The target was the toxin CptA from Halomonadaceae.

Target sequence: MPRTPTTIRIAPSRLGWCCQFLLAVLVTGGVLHFGPSWLAVPAVGWLLPLAWWLWRGQVRGVLHMHPEAAGNWRWTWQPEPAAEAVPVRLTCDYLGPWLIALELNGRKAWLWPDSAPGDALRQLRRALAR

Starting minibinder sequence: SDEERVARQLFILAHGIIALAILEKIEEEDEKNGGIFSKERRELIKIGKILAKIEIIVNLLQWDPPN

Backbone model:
């Protein structure tokens, strides 16, 4: 069966953001529980931009998988919908059942179960397992 | 840009590091004062420190340094 080019639309992960922000909130709660009450103002002031920057740091873009000879894959990356897809060196740092850690030209990208459709993530896992 | 990315990562990482330092300072001062905290409160401090360490580790695993 011939392999076909595949497109993986990677969106910001709500699951990843929520897990990391919840952890930050719990840590802040511990500090406020034991610390002086005036810490509440700087703690809230720190959490607001932290929530924003955790969201801004979520990976997003379109990853294209192009089959090549000898079972190899060629990868192109499109960071914005209007941007031209550019060839990228993709390496896999961690391939787990839940999370995937990739590097796109040396840039770290973590994929959560809701970063892309399940179909696309399954195809990606198969390509990376070889 | 690389500068924005590094600032973002440092800001997020700093939250965990500063929280851990504060909790360790509070624990140290309790020890100097003969252990004023109850056993329950000392366990909660330990849990708080563990959560801060987990936050630091999670952010270090995601660390993406400048080229």
């Amino acid at each position: 069966m011939p392999r076909t080019p595949t497109t993986i639309r990677i969106a910001p992960s709500r699951l990843g953001w929520c897990c990391q922000f919840l952890l930050a909130v719990l840590v802040t709660g511990g500090v406020l529980h034991f610390g002086p009450s005036w810490l509440a103002v700087p703690a809230v002031g720190w959490l607001l931009p932290l929530a924003w920057w955790l969201w801004r740091g979520q990976v997003r873009g379109v990853l294209h998988m192009h089959p090549e000879a000898a079972g190899n894959w060629r990868w192109t990356w499109q960071p914005e919908p209007a941007a031209e897809a550019v060839p990228v060196r993709l390496t896999c740092d961690y391939l787990g059942p839940w999370l995937i850690a990739l590097e796109l030209n040396g840039r770290k990208a973590w994929l959560w179960p809701d970063s892309a459709p399940g179909d696309a993530l399954r195809q990606l896992r198969r390509a990376l397992a070889r | 840009s690389d500068e924005e990315r590094v600032a973002r990562q440092l800001f997020i990482l700093a939250h965990g590091i500063i929280a851990l330092a504060i909790l360790e300072k509070i624990e140290e001062e309790d020890e100097k004062n003969g252990g004023i905290f109850s056993k329950e409160r000392r366990e909660l401090i330990k849990i708080g420190k563990i959560l801060a360490k987990i936050e630091i580790i999670v952010n270090l695993l995601q660390w993406d340094p400048p080229n």

None of these binders was made or assayed; all structures and binding effects are computed predictions.

The Ala19Phe mutant of the binder was predicted to hold the target about as tightly as the starting design. In the binder's first helix, alanine had only grazed target Val27 and Val31, whereas phenylalanine lay against both and reached Thr28, Ala43 and Trp46. There was evidently room for a ring but no clear reward for it, so the starting design remained the template, the best design so far and the basis for the next mutation.

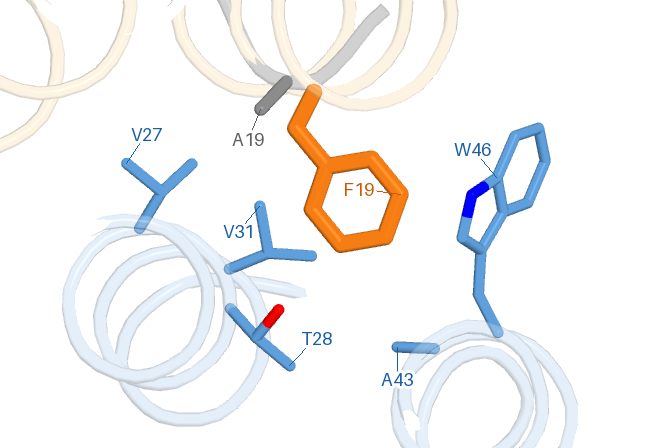
Ala19Phe is shown with the old side chain in gray, the new one in orange, and target Val27, Thr28, Val31, Ala43 and Trp46 in blue. Only one of the repeated predictions is pictured each time, with dashes for its possible hydrogen bonds; a bond that most other predictions lack is treated as absent in the text.

The Leu61Phe mutant was modelled as a weaker binder than the template. Leu61, in the binder's second helix, had made a backbone hydrogen bond to target Trp110. Phenylalanine lost that bond and merely brushed target Lys108, which suggested that a side chain can matter through how it lets the backbone sit.

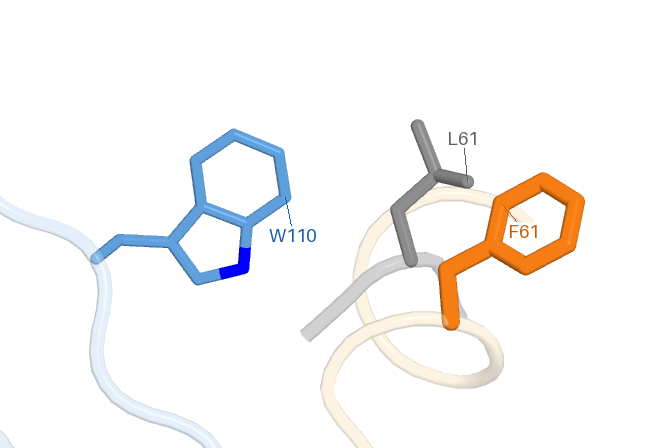
Leu61Phe is shown beside target Trp110.

Once Phe11Leu was introduced, predicted binding became much weaker. This first-helix phenylalanine had rested against target Trp46, Pro49, Leu50 and Trp53. Leucine kept all but Pro49, while binder Glu55 lost touch with target Ala24, and new contacts elsewhere did not compensate. A broad aromatic ring probably suited this tryptophan-rich surface better than a smaller, branched side chain.

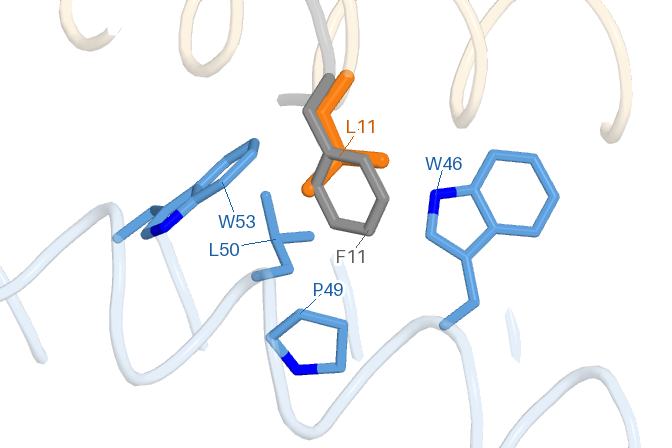
Phe11Leu is shown with target Trp46, Pro49, Leu50 and Trp53.

In the modelled complex, Glu4Lys was an affinity-enhancing change, and the mutant became the template. Glutamate in the first helix had formed a salt bridge with target Arg56, but lysine found no lasting partner. Binder Leu51 and Ala52 also lost their contacts with target Leu23 and Val27, respectively. The contacts did not explain the gain.

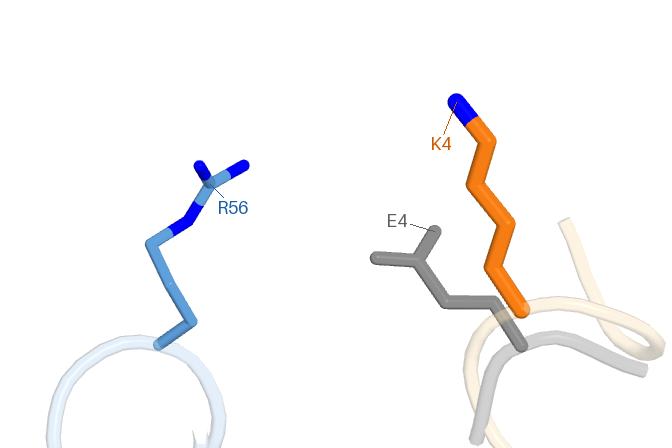
Glu4Lys is shown near target Arg56.

His15Ser was a large predicted loss for binding. From the first helix, histidine had nestled among target Ala24, Val27, Trp46 and Leu50 while hydrogen-bonding to Thr28. With serine, the binder could not be placed reliably on the target. Serine was presumably too short to fill the site or reach the threonine hydroxyl.

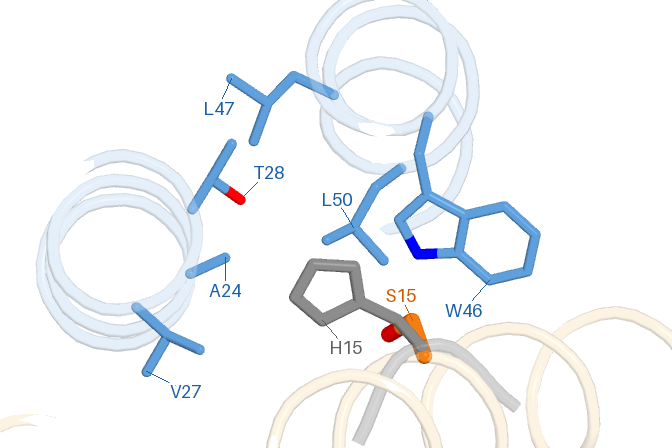
His15Ser is shown among target Ala24, Val27, Thr28, Trp46, Leu47 and Leu50.

Gln62Trp came out far behind the template in the predictions. Glutamine, late in the second helix, had leaned on target Trp110. Tryptophan kept that contact and added target Trp112, and binder Asp64 gained a hydrogen bond to the backbone of target Lys108. These additions left the loss unexplained, though the bulky ring may have been hard to accommodate.

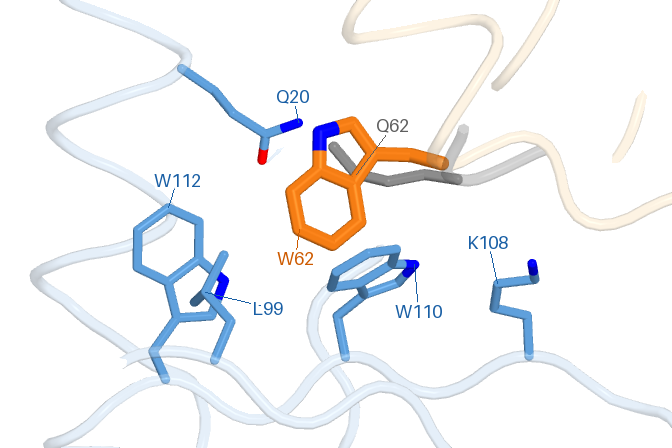
Gln62Trp is shown with target Gln20, Leu99, Lys108, Trp110 and Trp112.

With Asp64Asn, the target was predicted to be held more tightly, and the mutation joined Glu4Lys in the template. Aspartate, in the binder's terminal loop, had formed a salt bridge with target Arg107. Neutral asparagine still touched Arg107, and it also lay against target Lys108 and hydrogen-bonded to its backbone, an arrangement that may have suited the loop better. Elsewhere, binder Asp2 took up a salt bridge with Arg107, Phe11 gained a backbone hydrogen bond to target Trp46, and Leu51 regained target Leu23.

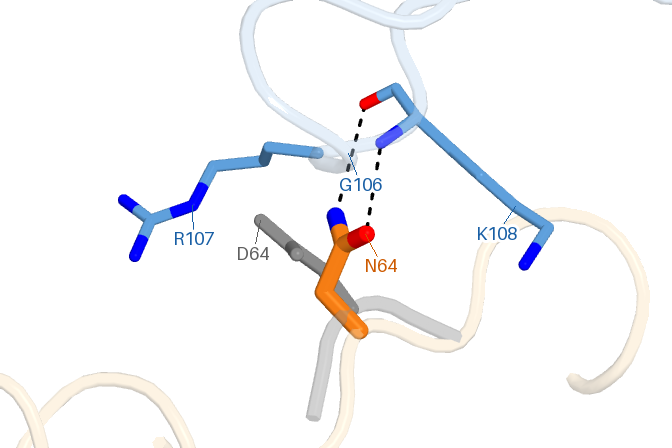
Asp64Asn is shown beside target Gly106, Arg107 and Lys108.

The Leu44Ile mutant was little different from the template in computed binding and was not kept. Both isomers rested on target Phe34 from the second helix, so the position of the branch seemed unimportant to this hydrophobic contact.

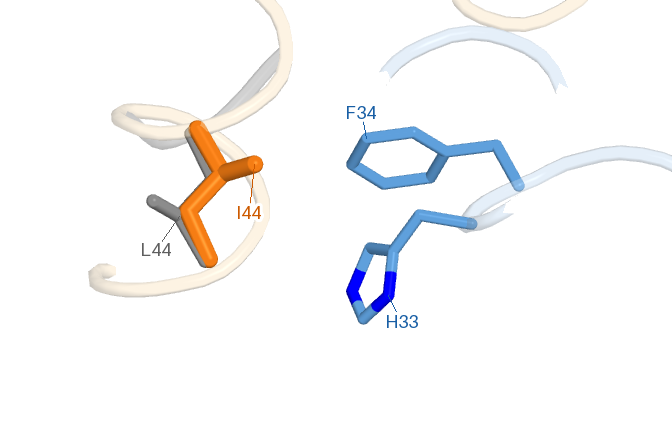
Leu44Ile is shown with target His33 and Phe34.

Once Gly48Phe was introduced, the design became a tighter binder in the predictions, and it was taken as the new template. Glycine in the second helix had made no persistent contact, whereas phenylalanine reached target Gly30 and Phe34. The ring plausibly filled the space over Gly30, which has no side chain, while meeting an aromatic neighbor. Replacing glycine may also have steadied the binder's helix.

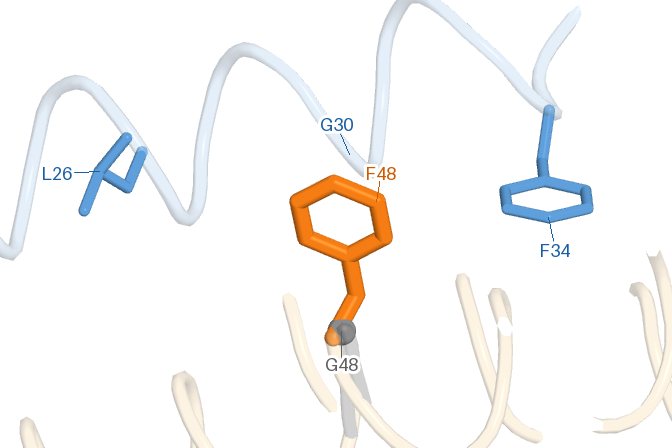
Gly48Phe is shown with target Leu26, Gly30 and Phe34.

Leu23Arg in the binder was computed to be a strongly affinity-reducing change. The first-helix leucine had sat against target Val31, and with arginine no dependable bound arrangement emerged. A likely reason was the cost of pressing a charged group, which prefers water, onto a nonpolar surface.

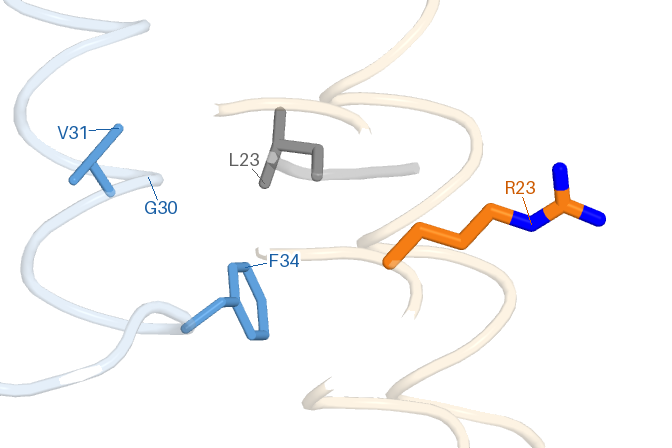
Binder Leu23Arg is shown near target Gly30, Val31 and Phe34.

Ala19Gly was predicted to be roughly binding-neutral, and alanine stayed. Glycine skimmed target Val27 and Val31 just as alanine had, while binder Leu51 picked up target Leu26 and binder Asn59 hydrogen-bonded to target Gln20. Together with the phenylalanine mutant, this suggested that size mattered little at position 19.

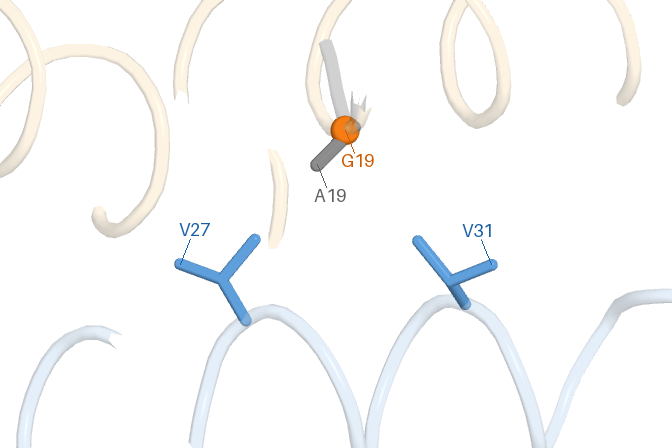
Ala19Gly is shown beside target Val27 and Val31.

His15Leu fell far behind the template in predicted binding. Leucine preserved histidine's contacts with target Ala24, Trp46 and Leu50 but lost Val27 and the hydrogen bond to Thr28. Binder Glu55 also parted from target Ala24. Since neither small, polar serine nor hydrophobic leucine could stand in, the site appeared to need bulk and hydrogen bonding together.

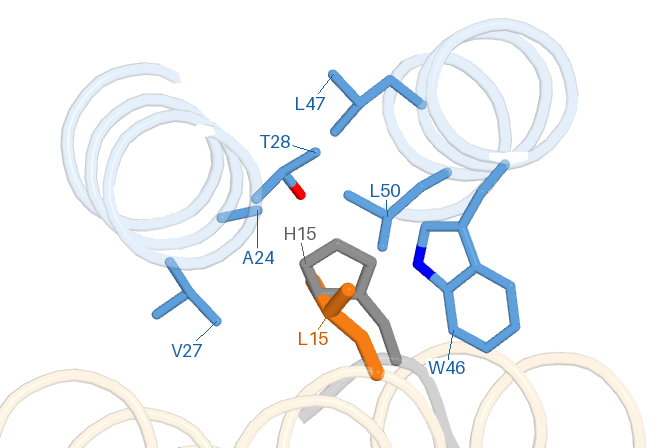
His15Leu is shown among target Ala24, Val27, Thr28, Trp46, Leu47 and Leu50.

With Arg8Ser, the target was expected to be held about equally tightly, and the template was unchanged. Serine touched target Trp53 from the first helix, as arginine had, so neither the long side chain nor its charge seemed necessary.

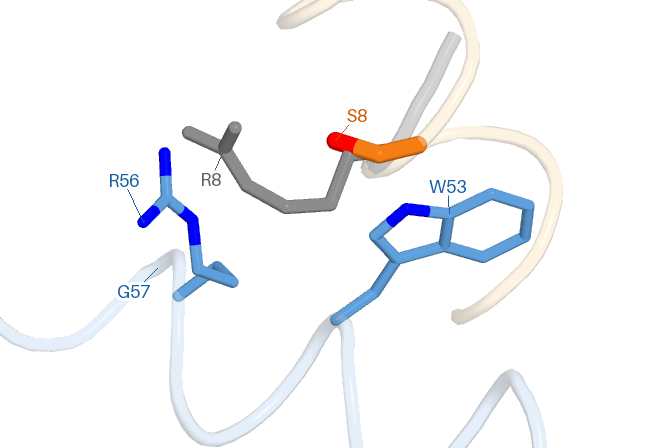
Arg8Ser is shown with target Trp53, Arg56 and Gly57.

The Arg5Lys mutant roughly matched the template in modelled binding and was set aside. The first-helix arginine had lain against target Arg107, bringing like charges together, while lysine made no stable contact. Binder Pro65 gained a backbone hydrogen bond to Arg107, but binder Asp2 lost its salt bridge there, so the effects may have cancelled.

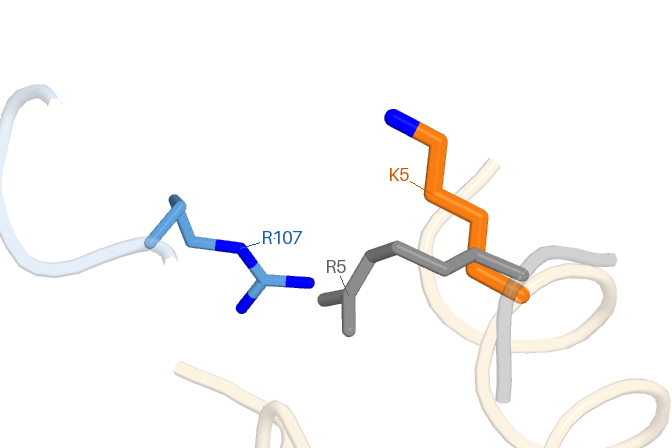
Arg5Lys is shown near target Arg107.

After Ile54Trp, the binder was predicted to be neither appreciably tighter nor weaker, and isoleucine was retained. Both side chains only brushed target Leu23 from the second helix, so the added bulk apparently stayed at the margin of the interface. A new hydrogen bond from binder Asn59 to target Gln20 brought no evident benefit.

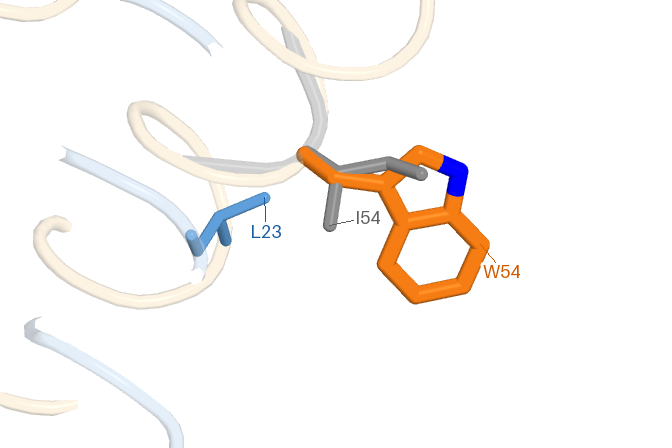
Ile54Trp is shown beside target Leu23.

In the computed complex, Leu61His was an affinity-reducing change. Histidine settled against target Lys108, but the backbone hydrogen bond to target Trp110 disappeared, as did the contact between binder Gln62 and that tryptophan. Both rings tried at position 61 had cost the same bond, supporting the inference that leucine helped align this part of the binder.

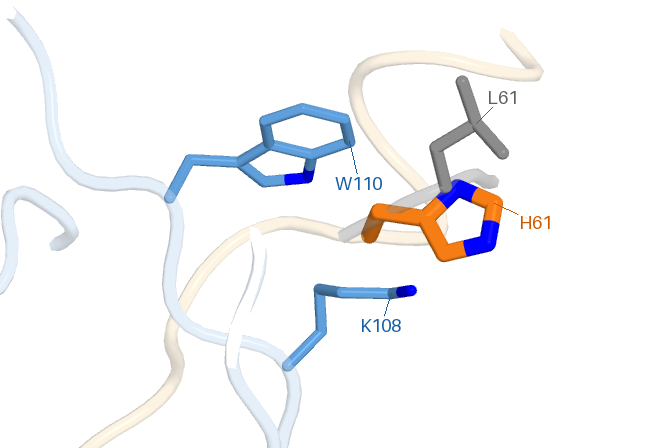
Leu61His is shown with target Lys108 and Trp110.

Asn64Ser was essentially neutral for predicted binding, and asparagine stayed. Serine no longer lay against target Lys108, yet kept the hydrogen bond to its backbone and the contact with target Arg107. An uncharged side chain able to make that bond therefore seemed sufficient.

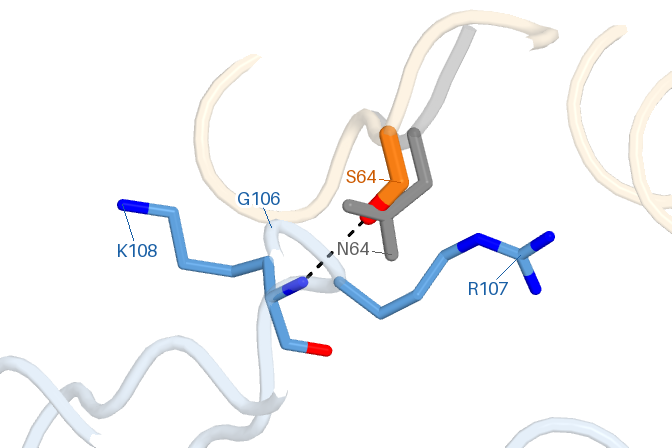
Asn64Ser is shown beside target Gly106, Arg107 and Lys108.

Ala52Gln came out behind the template in the predictions. Both residues contacted target Val27 from the second helix, but with glutamine, binder Leu23 shifted from target Val31 to Phe34, and binder Glu55 reached target Val27. The longer, polar side chain may have disturbed a close hydrophobic fit.

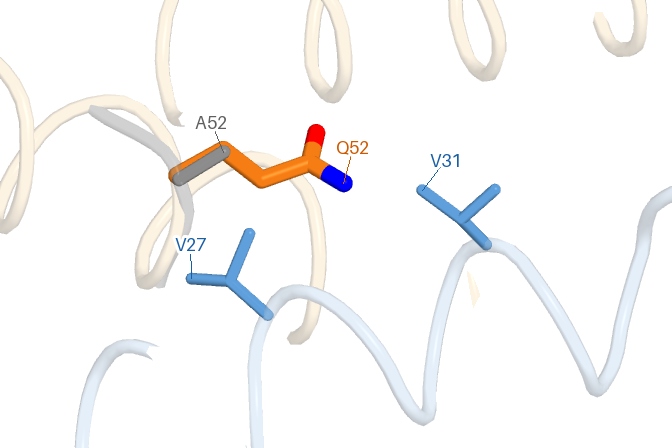
Ala52Gln is shown with target Val27 and Val31.

With Lys4Phe, the predicted hold on the target was about the same, and lysine was kept. Neither residue made a lasting contact, although binder Ile22 gained one with target Leu39. The earlier gain at position 4 thus perhaps owed more to removing glutamate than to adding a positive charge.

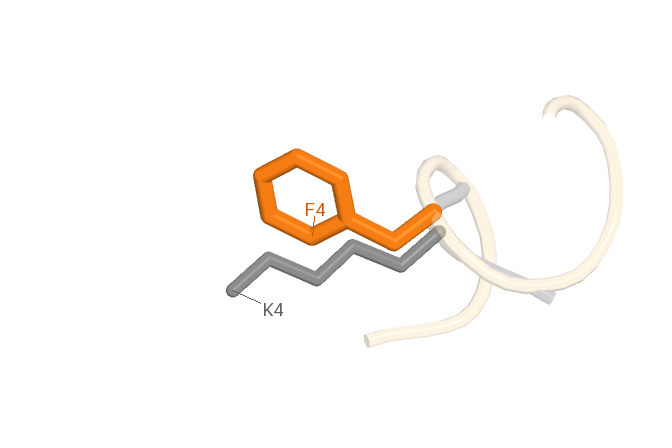
Lys4Phe is shown with no target residue close enough to be drawn.

The best design overall carried Glu4Lys, Gly48Phe and Asp64Asn. It was predicted to bind far better than the starting design, and its interface was modelled with confidence.

Final sequence: SDEKRVARQLFILAHGIIALAILEKIEEEDEKNGGIFSKERRELIKIFKILAKIEIIVNLLQWNPPN

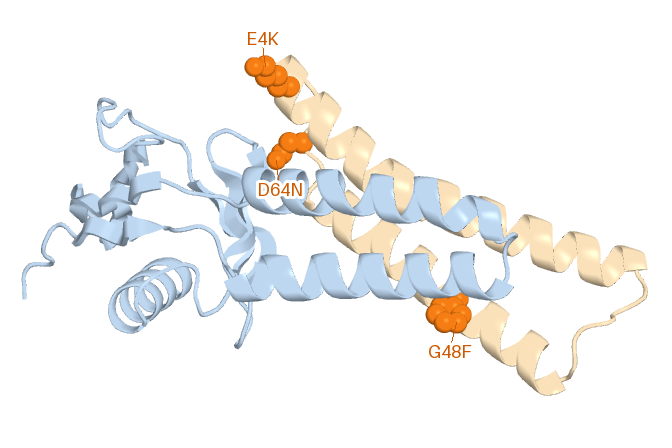
The final complex is shown with the target in pale blue, the binder in pale orange, and the side chains that differ from the start as orange spheres.

Taken together, the predictions favored a binder that covered the target's hydrophobic helical surface and made well-placed hydrogen bonds. In the binder's first helix, they favored an aromatic ring at position 11 against target Trp46, Pro49, Leu50 and Trp53, histidine at 15 to fill its site and bond to target Thr28, and a nonpolar residue at 23 against target Val31. In the second helix, they favored phenylalanine at 48 over target Gly30 and Phe34, leucine or isoleucine at 44, and a small alanine at 52. Near the target's strands, they favored leucine at 61, glutamine at 62 and an uncharged hydrogen-bonding residue at 64 for the backbone of target Lys108.

Binder positions 5, 8, 19 and 54 tolerated the mutations tried, and position 4 did better without glutamate. The changes to avoid, according to the predictions, were shrinking Phe11, giving up either the bulk or the hydrogen bond of His15, placing a charge at 23, putting a longer polar residue at 52, and introducing rings at 61 or 62.